Substitutions in an antibody Fv against a DUF424 domain-containing protein

The surface this antibody covered on its target, a DUF424 domain-containing protein, consisted mainly of strands bearing aromatic and aliphatic side chains, bordered by charged residues in loops and a helix. All structures and all shifts in binding described here came from computation, and none was checked by experiment.

Target sequence: MQFACKIYKGEEILLAVCDKDLLGKKLKYNNFIFEIKESFYFDKFVDENEIKSLLKEATIINLVGNNIAKLAEKLKYIQKKDIIIIEGIAHVQIYKI

Starting antibody: VH: QVQLVQSGAEVKKPGASVKVSCKASGYTFTIPDISWVRQAPGQGLEWMGVIFFNGFTKYAQKLQGRVTMTTDTSTSTAYMELRSLRSDDTAVYYCARIRYRGLDVWGQGTTVTVSS VL: DIQMTQSPSSLSASVGDRVTITCRASEDISSRLSWYQQKPGKAPKLLIYAAEELHTGVPSRFSGSGSGTDFTLTISSLQPEDFATYYCQQSYKTWTFGQGTKLEIK

Modelled complex:
């Protein structure tokens, strides 16, 4: 299974990940349209093994998608209460710092 | 060092809207995740909502429908707009950076006065 | 939303006193509790995060404890600069604050 990701390096390491099939999708949340923009989430596609390594390295993590959320929960980065559902799609923000 | 600098004081009439800006400096890539908090005169702190770096927002239930939080990543600025103002919206409005450590960097505050 | 209740709402104390302020959450918030200090006309400052961790630069006379629903901020020996209002905040769900505790000079 492949994921789209983009890494932002500075004082912090910020990792943005979404399920591959969600790139460019627009989701409705209340009166707001949330767009899963390529400019925020996509620099390359990665598999599950590479994503496990990136999750360890990053200090701030943003995840969109049910597959990446399941993986993050399996790896103990999040609990179900941390997940916000937008039109059936998981959204999670993780701060290790 | 990250700093948050807010727009100046506002005086508004009931029924109007106000839009407060919060500019981040010292953050190299994007605006950080921002929480908005207000404080009425002589009162405690009231959480208003959050805007994440990806543009997603979550609002306090009390303010749902009246508040909009946005960002402009090109200027590293967050905005909070409160509509249909009432006299009890008179407060100092703060933006603050969200981290695991809580709200670790705060703006200086923006006084909004709503009076007829 | 999770209700955060602080006690006392105000207190008077002298320099050198030991002060304890409590915060109770309406549901289990684990250790996702922060404490803030606010002086008149100023933005709040973070003191304690994760219930018991001192934020960078905060004097060691400040300490936090607790988990679940009951939390305590302690100042072991008050200094003149500690007279302020103190707020707890949960970050388990939404980010609600306690109503505040005003600490005044006796």
């Amino acid at each position: 299974m492949q994921f789209a990701c983009k890494i932002y390096k500075g004082e912090e390491i910020l990792l943005a990940v979404c399920d591959k099939d969600l790139l460019g999708k627009k989701l409705k949340y209340n009166n707001f349209i949330f767009e899963i923009k390529e400019s925020f989430y996509f620099d390359k596609f990665v598999d599950e093994n590479e994503i496990k390594s990136l999750l360890k390295e990053a200090t701030i993590i943003n995840l969109v998608g049910n597959n990446i959320a399941k993986l993050a929960e399996k790896l103990k980065y999040i609990q179900k209460k941390d997940i916000i559902i937008i039109e059936g799609i998981a959204h999670v923000q993780i701060y290790k710092i | 060092q990250v700093q948050l600098v807010q727009s100046g004081a506002e005086v508004k009439k009931p029924g109007a809207s106000v839009k407060v800006s919060c500019k981040a400096s010292g953050y190299t890539f994007t605006i950080p995740d921002i929480s908005w908090v207000r404080q009425a005169p002589g009162q405690g702190l009231e959480w208003m909502g959050v805007i994440f770096f990806n543009g997603f927002t979550k609002y306090a239930q009390k303010l749902q429908g009246r508040v909009t939080m946005t960002t402009d990543t090109s200027t590293s600025t967050a905005y909070m707009e409160l509509r249909s103002l009432r006299s009890d919206d008179t407060a100092v409005y703060y933006c603050a950076r969200i981290r695991y450590r809580g709200l670790d960097v705060w703006g200086q505050g923006t006084t909004v006065t709503v009076s007829s | 939303d999770i209700q955060m209740t602080q006690s006392p709402s105000s207190l008077s104390a002298s320099v050198g006193d030991r002060v304890t302020i409590t915060c109770r959450a309406s549901e289990d918030i684990s250790s996702r509790l922060s404490w803030y200090q606010q002086k008149p006309g100023k933005a709040p400052k973070l003191l304690i995060y994760a219930a018991e961790e001192l934020h960078t630069g905060v004097p060691s006379r400040f300490s936090g404890s607790g988990s679940g629903t009951d939390f305590t901020l302690t100042i072991s020996s008050l200094q003149p600069e500690d007279f302020a209002t103190y707020y707890c905040q949960q970050s388990y769900k939404t980010w609600t604050f306690g109503q505040g505790t005003k600490l005044e000079i006796k």

HC and LC mark the antibody's heavy and light chains, each numbered sequentially, and residues without either label belong to the target. Every candidate was built from and compared with the current lead, initially the starting antibody.

Candidate 1. HC arginine 99 was changed to histidine. In CDR-H3, the arginine had formed a salt bridge with Glu12 and rested against Ile97. Predicted affinity fell sharply, and the complex could not be modelled reliably. Histidine is shorter and mostly neutral, so it probably could not maintain the charge pair.

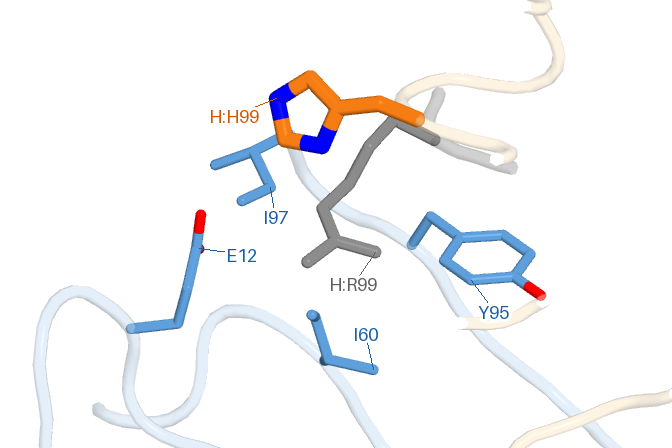
HC arginine 99 (old side chain, gray) to histidine (new, orange) near the target's Glu12 and Ile97 (blue), with the candidate superimposed on the earlier pose. Only one of the repeated predictions is pictured each time, with dashes for its possible hydrogen bonds; the discussion ignores those that don't recur across predictions.

Candidate 2. HC phenylalanine 29 to tyrosine was paired with HC tyrosine 100 to phenylalanine. The first, in CDR-H1, had lain against Tyr8, Lys9 and Gly10. The second, in CDR-H3, had touched Tyr95 and Ile97, with a backbone-to-backbone hydrogen bond to the latter. Computed binding went far down, leaving no dependable pose. One site gained a hydroxyl and the other lost one, and their effects could not be separated.

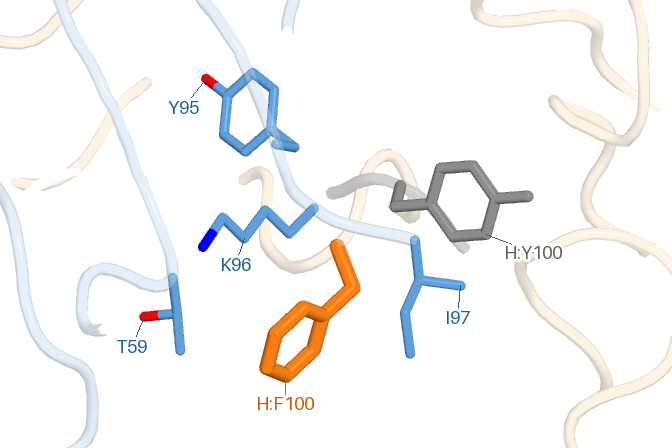
HC tyrosine 100 to phenylalanine, beside Tyr95, Lys96 and Ile97.

Candidate 3. HC tyrosine 27, a CDR-H1 residue without steady target contact, became tryptophan, while HC tyrosine 100, beside Tyr95 and Ile97, again became phenylalanine. The result was a large fall in predicted affinity and another uncertain pose. Suspicion fell on the substitution shared with the previous candidate, although it was never tested alone.

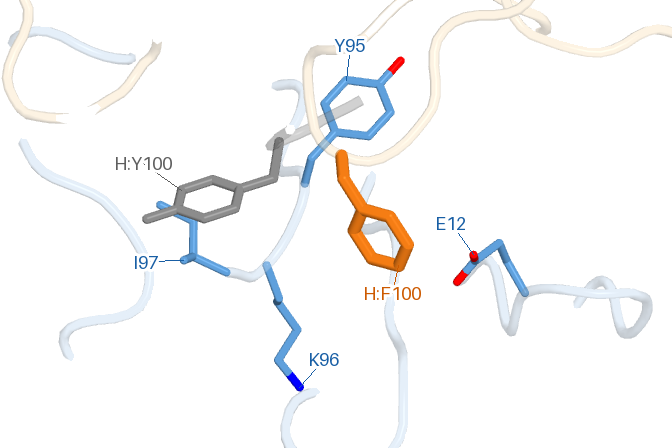
HC tyrosine 100 to phenylalanine, with Glu12, Tyr95 and Ile97 drawn.

Candidate 4. This combined HC phenylalanine 29 to serine with HC isoleucine 98 to serine. The old residues had covered the stretch from Tyr8 to Gly10 and, from CDR-H3, Tyr95. Computed binding went down, and the antibody's placement was unclear. Small polar serines offer little nonpolar surface, which may have mattered at either site.

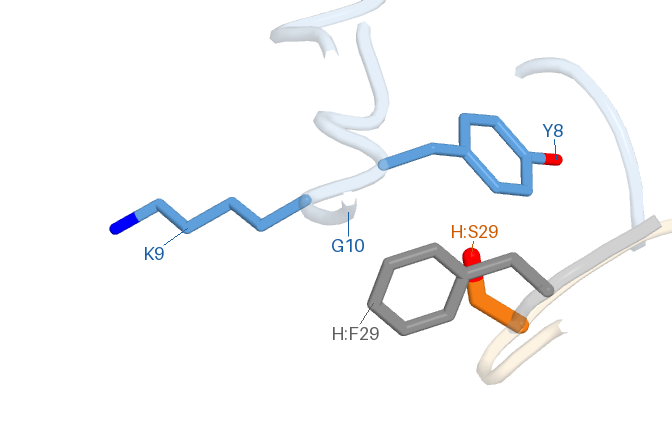
HC phenylalanine 29 to serine, next to Tyr8, Lys9 and Gly10.

Candidate 5. HC lysine 58 was changed to leucine and LC serine 30 to aspartate. The CDR-H2 lysine had only grazed Ile84, and the CDR-L1 serine had made no lasting contact. Predicted affinity rose, and this became the current lead. HC Leu58 settled against Tyr29 and Ile84, and LC Asp30 formed a salt bridge with Lys81, although HC Tyr100 lost touch with Tyr95. Either match could explain the gain: a hydrophobic residue on a hydrophobic patch, or an acid beside a base.

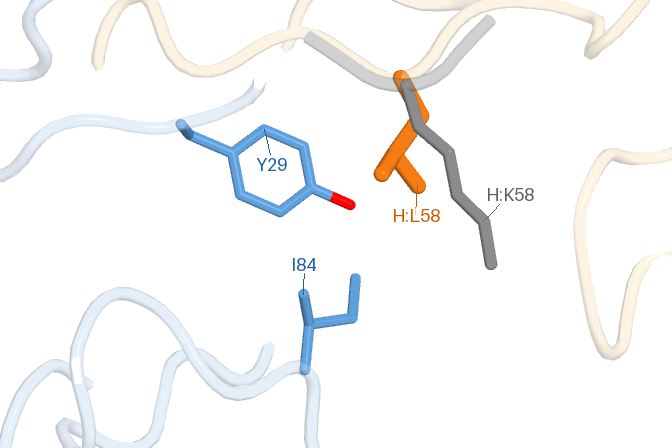
HC lysine 58 to leucine, alongside Tyr29 and Ile84.

Candidate 6. LC tyrosine 92, which had leaned on Lys81 from CDR-L3, was changed to aspartate. Computed binding went up, and the substitution was carried forward. The aspartate made its own salt bridge with Lys81, suggesting that this lysine was better served by opposite charge than by a ring. Elsewhere, LC Asp30 gained a hydrogen bond to Gln79 and HC Arg99 pressed against Glu12, while HC Phe29 lost its contacts.

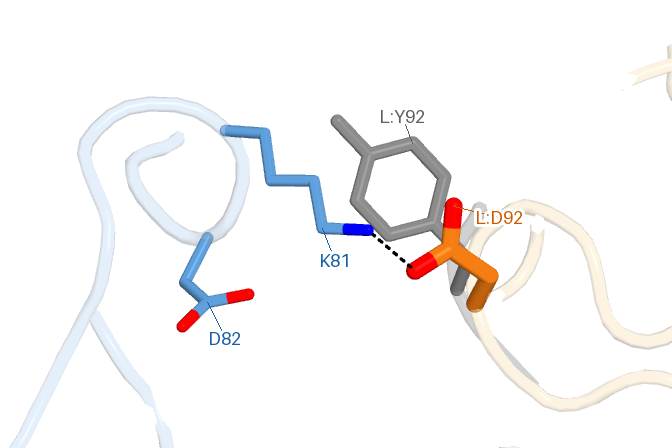
LC tyrosine 92 to aspartate, near Lys81 and Asp82.

Candidate 7. The substitutions were HC phenylalanine 56 to tyrosine and LC aspartate 28 to glutamate. The CDR-H2 phenylalanine had nestled among Tyr29, Phe34, Ile84, Ile86 and His91, whereas the CDR-L1 aspartate had just brushed Lys81. Predicted affinity fell steeply, with no trustworthy pose. Burying a hydroxyl in that largely nonpolar pocket may have been costly, but the glutamate could not be ruled out.

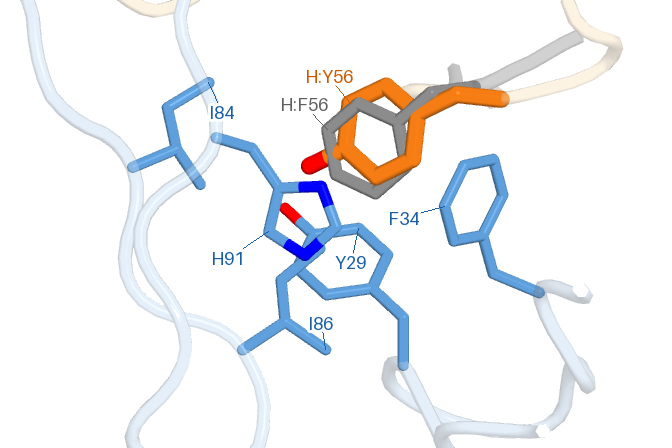
HC phenylalanine 56 to tyrosine, amid Tyr29, Phe34, Ile84, Ile86 and His91.

Candidate 8. HC isoleucine 98, which sat against Tyr95, was shortened to valine. Computed binding went down heavily. Yet valine still touched Tyr95, and HC Arg97 gained a salt bridge with Glu11, so the contacts did not explain the loss.

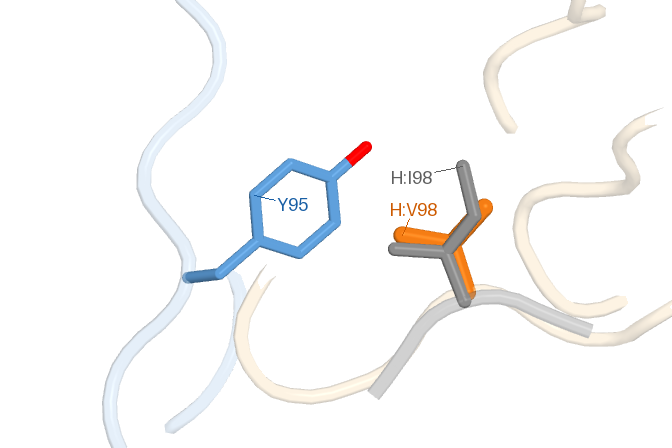
HC isoleucine 98 to valine, beside Tyr95.

Candidate 9. HC phenylalanine 52 to arginine came with HC isoleucine 98 to leucine. The former had touched His91 and Gln93 from CDR-H2, and the latter Tyr95. A large fall in predicted affinity followed. The arginine kept only Gln93, and the leucine traded its packing on Tyr95 for a backbone hydrogen bond. HC Asn54 also lost its hydrogen bond to Asn62, and HC Tyr27 lost the hold on Glu12 that it had in the current lead. Poorer fit at either substituted site could have been responsible.

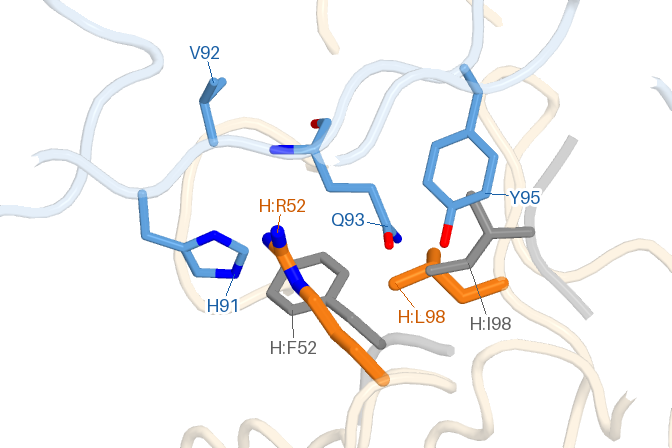
HC phenylalanine 52 to arginine and HC isoleucine 98 to leucine, along His91, Gln93 and Tyr95.

Candidate 10. HC phenylalanine 56 was changed to leucine in the pocket lined by Tyr29, Phe34, Ile84, Ile86 and His91. Computed binding went down by a wide margin. Leucine no longer reached Phe34 or Ile84, and HC Tyr27 parted from Glu12. Hydrophobicity alone was apparently insufficient without the broad, flat ring.

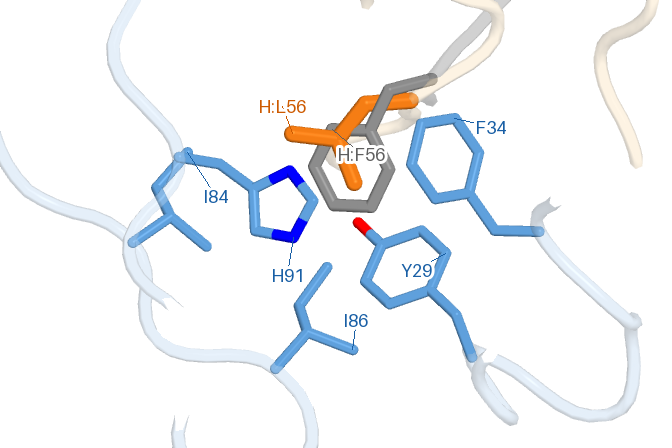
HC phenylalanine 56 to leucine, surrounded by Tyr29, Phe34, Ile84, Ile86 and His91.

Candidate 11. HC phenylalanine 56, in the same pocket, became isoleucine, and HC tyrosine 100, then touching Lys96 and Ile97, became valine. Predicted affinity fell a long way. Isoleucine missed Tyr29 and Ile84, while valine kept the backbone hydrogen bond to Ile97 but lost Lys96. An underfilled pocket would agree with the leucine result, though the valine may have contributed.

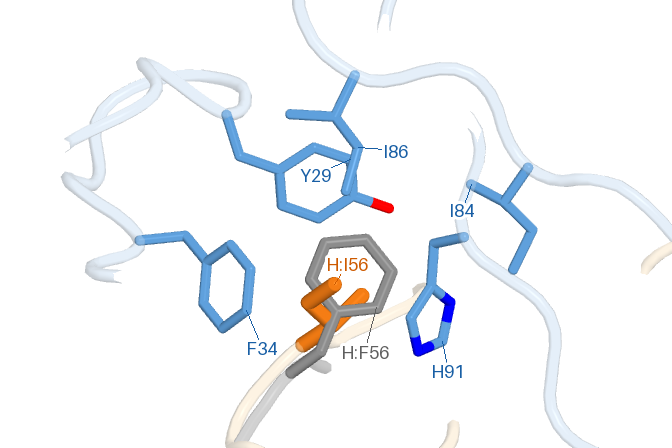
HC phenylalanine 56 to isoleucine, facing Tyr29, Phe34, Ile84, Ile86 and His91.

Candidate 12. HC phenylalanine 56 was changed to lysine, again starting from its place between Tyr29, Phe34 and their neighbours. Computed binding went far down. The antibody adopted a different pose, with the lysine touching only Tyr29. The pocket probably could not compensate for stripping water from a charged group.

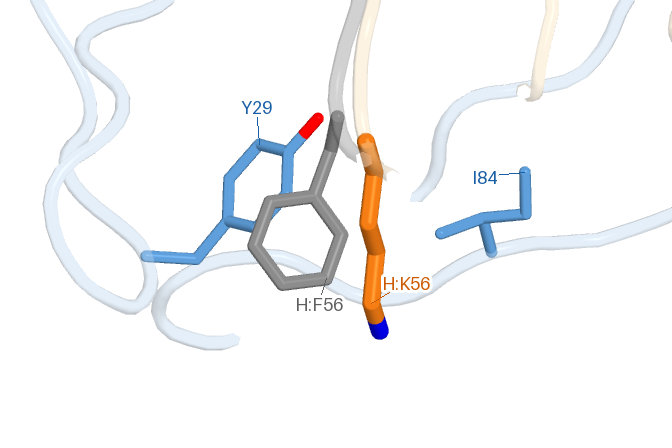
HC phenylalanine 56 to lysine near Tyr29 and Ile84, with the earlier antibody superimposed on the candidate's pose.

Candidate 13. LC arginine 32 was changed to serine. This CDR-L1 arginine had formed a salt bridge with Asp82 while lying close to the similarly charged Lys81. Predicted affinity fell substantially. Serine merely skimmed Lys81, the bridge disappeared, and LC Asp30 lost its hydrogen bond to Gln79. The attraction to Asp82 had seemingly outweighed any repulsion.

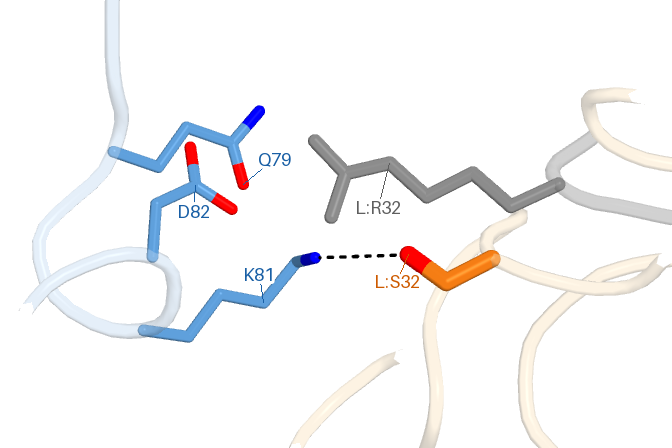
LC arginine 32 to serine, near Gln79, Lys81 and Asp82.

Candidate 14. In CDR-H2, HC phenylalanine 53 to methionine accompanied HC asparagine 54 to aspartate. The phenylalanine had touched Leu14, Phe40, Asn62 and Gln93. The asparagine had contacted Phe34 and Phe40 and hydrogen-bonded to Tyr41, Asn62 and His91. Computed binding went up, making this the current lead. Methionine retained Leu14 and Phe40, aspartate kept the aromatic contacts and the bonds to Tyr41 and His91, and HC Phe29 returned to Tyr8. A more flexible hydrophobic residue or a stronger hydrogen-bond acceptor may have helped, but neither was tested separately.

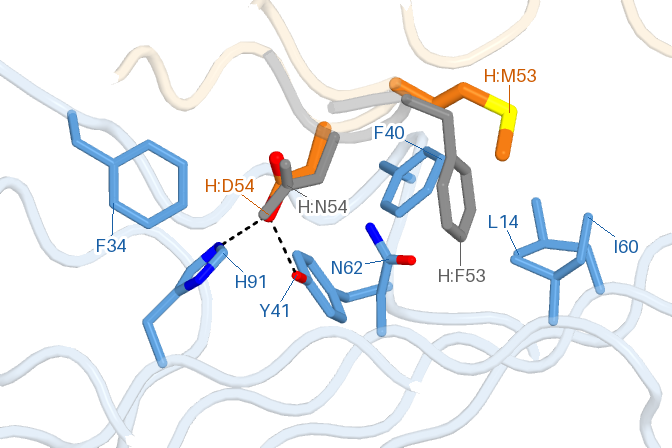
HC phenylalanine 53 to methionine and HC asparagine 54 to aspartate, with Leu14, Phe34, Phe40, Tyr41, Asn62 and His91.

Candidate 15. HC aspartate 33 became lysine and HC arginine 99 became methionine. The CDR-H1 aspartate had hydrogen-bonded to and rested on Tyr95, and the arginine had engaged Glu12 and Ile97. There was a steep fall in predicted affinity. Lysine made only glancing contact with Gln93, and methionine moved onto Tyr95. Losing the Glu12 salt bridge was a plausible cause, consistent with the earlier histidine, but the charge reversal may also have hurt.

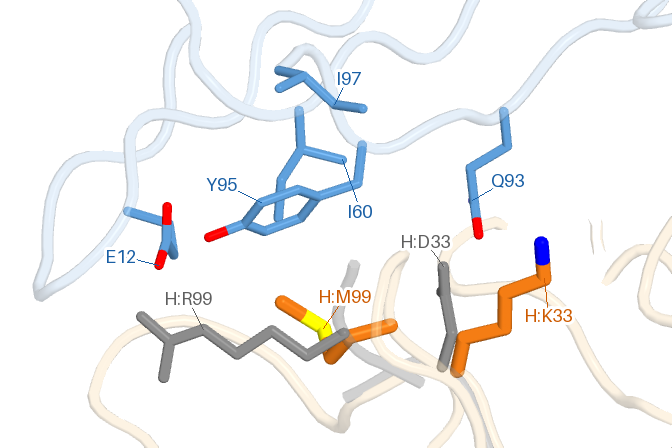
HC arginine 99 to methionine and HC aspartate 33 to lysine, near Glu12, Gln93, Tyr95 and Ile97.

Candidate 16. HC arginine 101, which lay against Tyr95 from CDR-H3, was changed to asparagine. Computed binding stayed about level, and the current lead was retained. Asparagine also touched Tyr95, and new polar contacts appeared elsewhere with Gln93, Asn62 and Glu11. This position did not seem to require a positive charge.

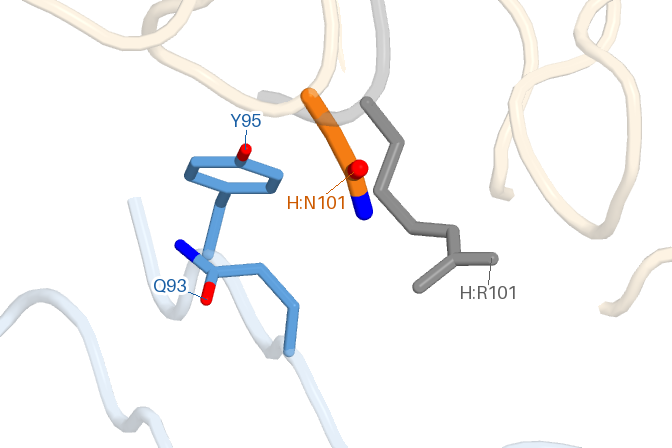
HC arginine 101 to asparagine, beside Gln93 and Tyr95.

The best design overall was candidate 14, carrying HC Met53, Asp54 and Leu58 with LC Asp30 and Asp92. Its predicted affinity was far above that of the starting antibody, and its interface was modelled with confidence.

Final antibody: VH: QVQLVQSGAEVKKPGASVKVSCKASGYTFTIPDISWVRQAPGQGLEWMGVIFMDGFTLYAQKLQGRVTMTTDTSTSTAYMELRSLRSDDTAVYYCARIRYRGLDVWGQGTTVTVSS VL: DIQMTQSPSSLSASVGDRVTITCRASEDIDSRLSWYQQKPGKAPKLLIYAAEELHTGVPSRFSGSGSGTDFTLTISSLQPEDFATYYCQQSDKTWTFGQGTKLEIK

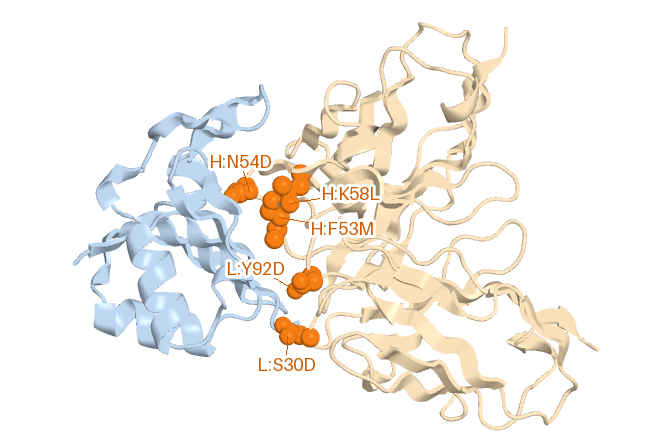
The whole final complex, with the target pale blue, the antibody pale orange and the side chains that differ from the start as orange spheres.

Against this target, the predictions favored phenylalanine at HC 56 to fill the pocket around Phe34 and Ile86, isoleucine at HC 98 against Tyr95, and arginines at HC 99 and LC 32 to pair with Glu12 and Asp82. They also favored acid beside Lys81, most clearly at LC 92. Paired substitutions gave less direct support for aspartate at LC 30, hydrophobic residues at HC 53 and 58, and aspartate at HC 54 facing Tyr41 and His91, and for keeping HC Tyr100 along Ile97. The changes to avoid were smaller or charged side chains in the pocket, even modest reshaping at HC 98, and removal of either salt-bridging arginine.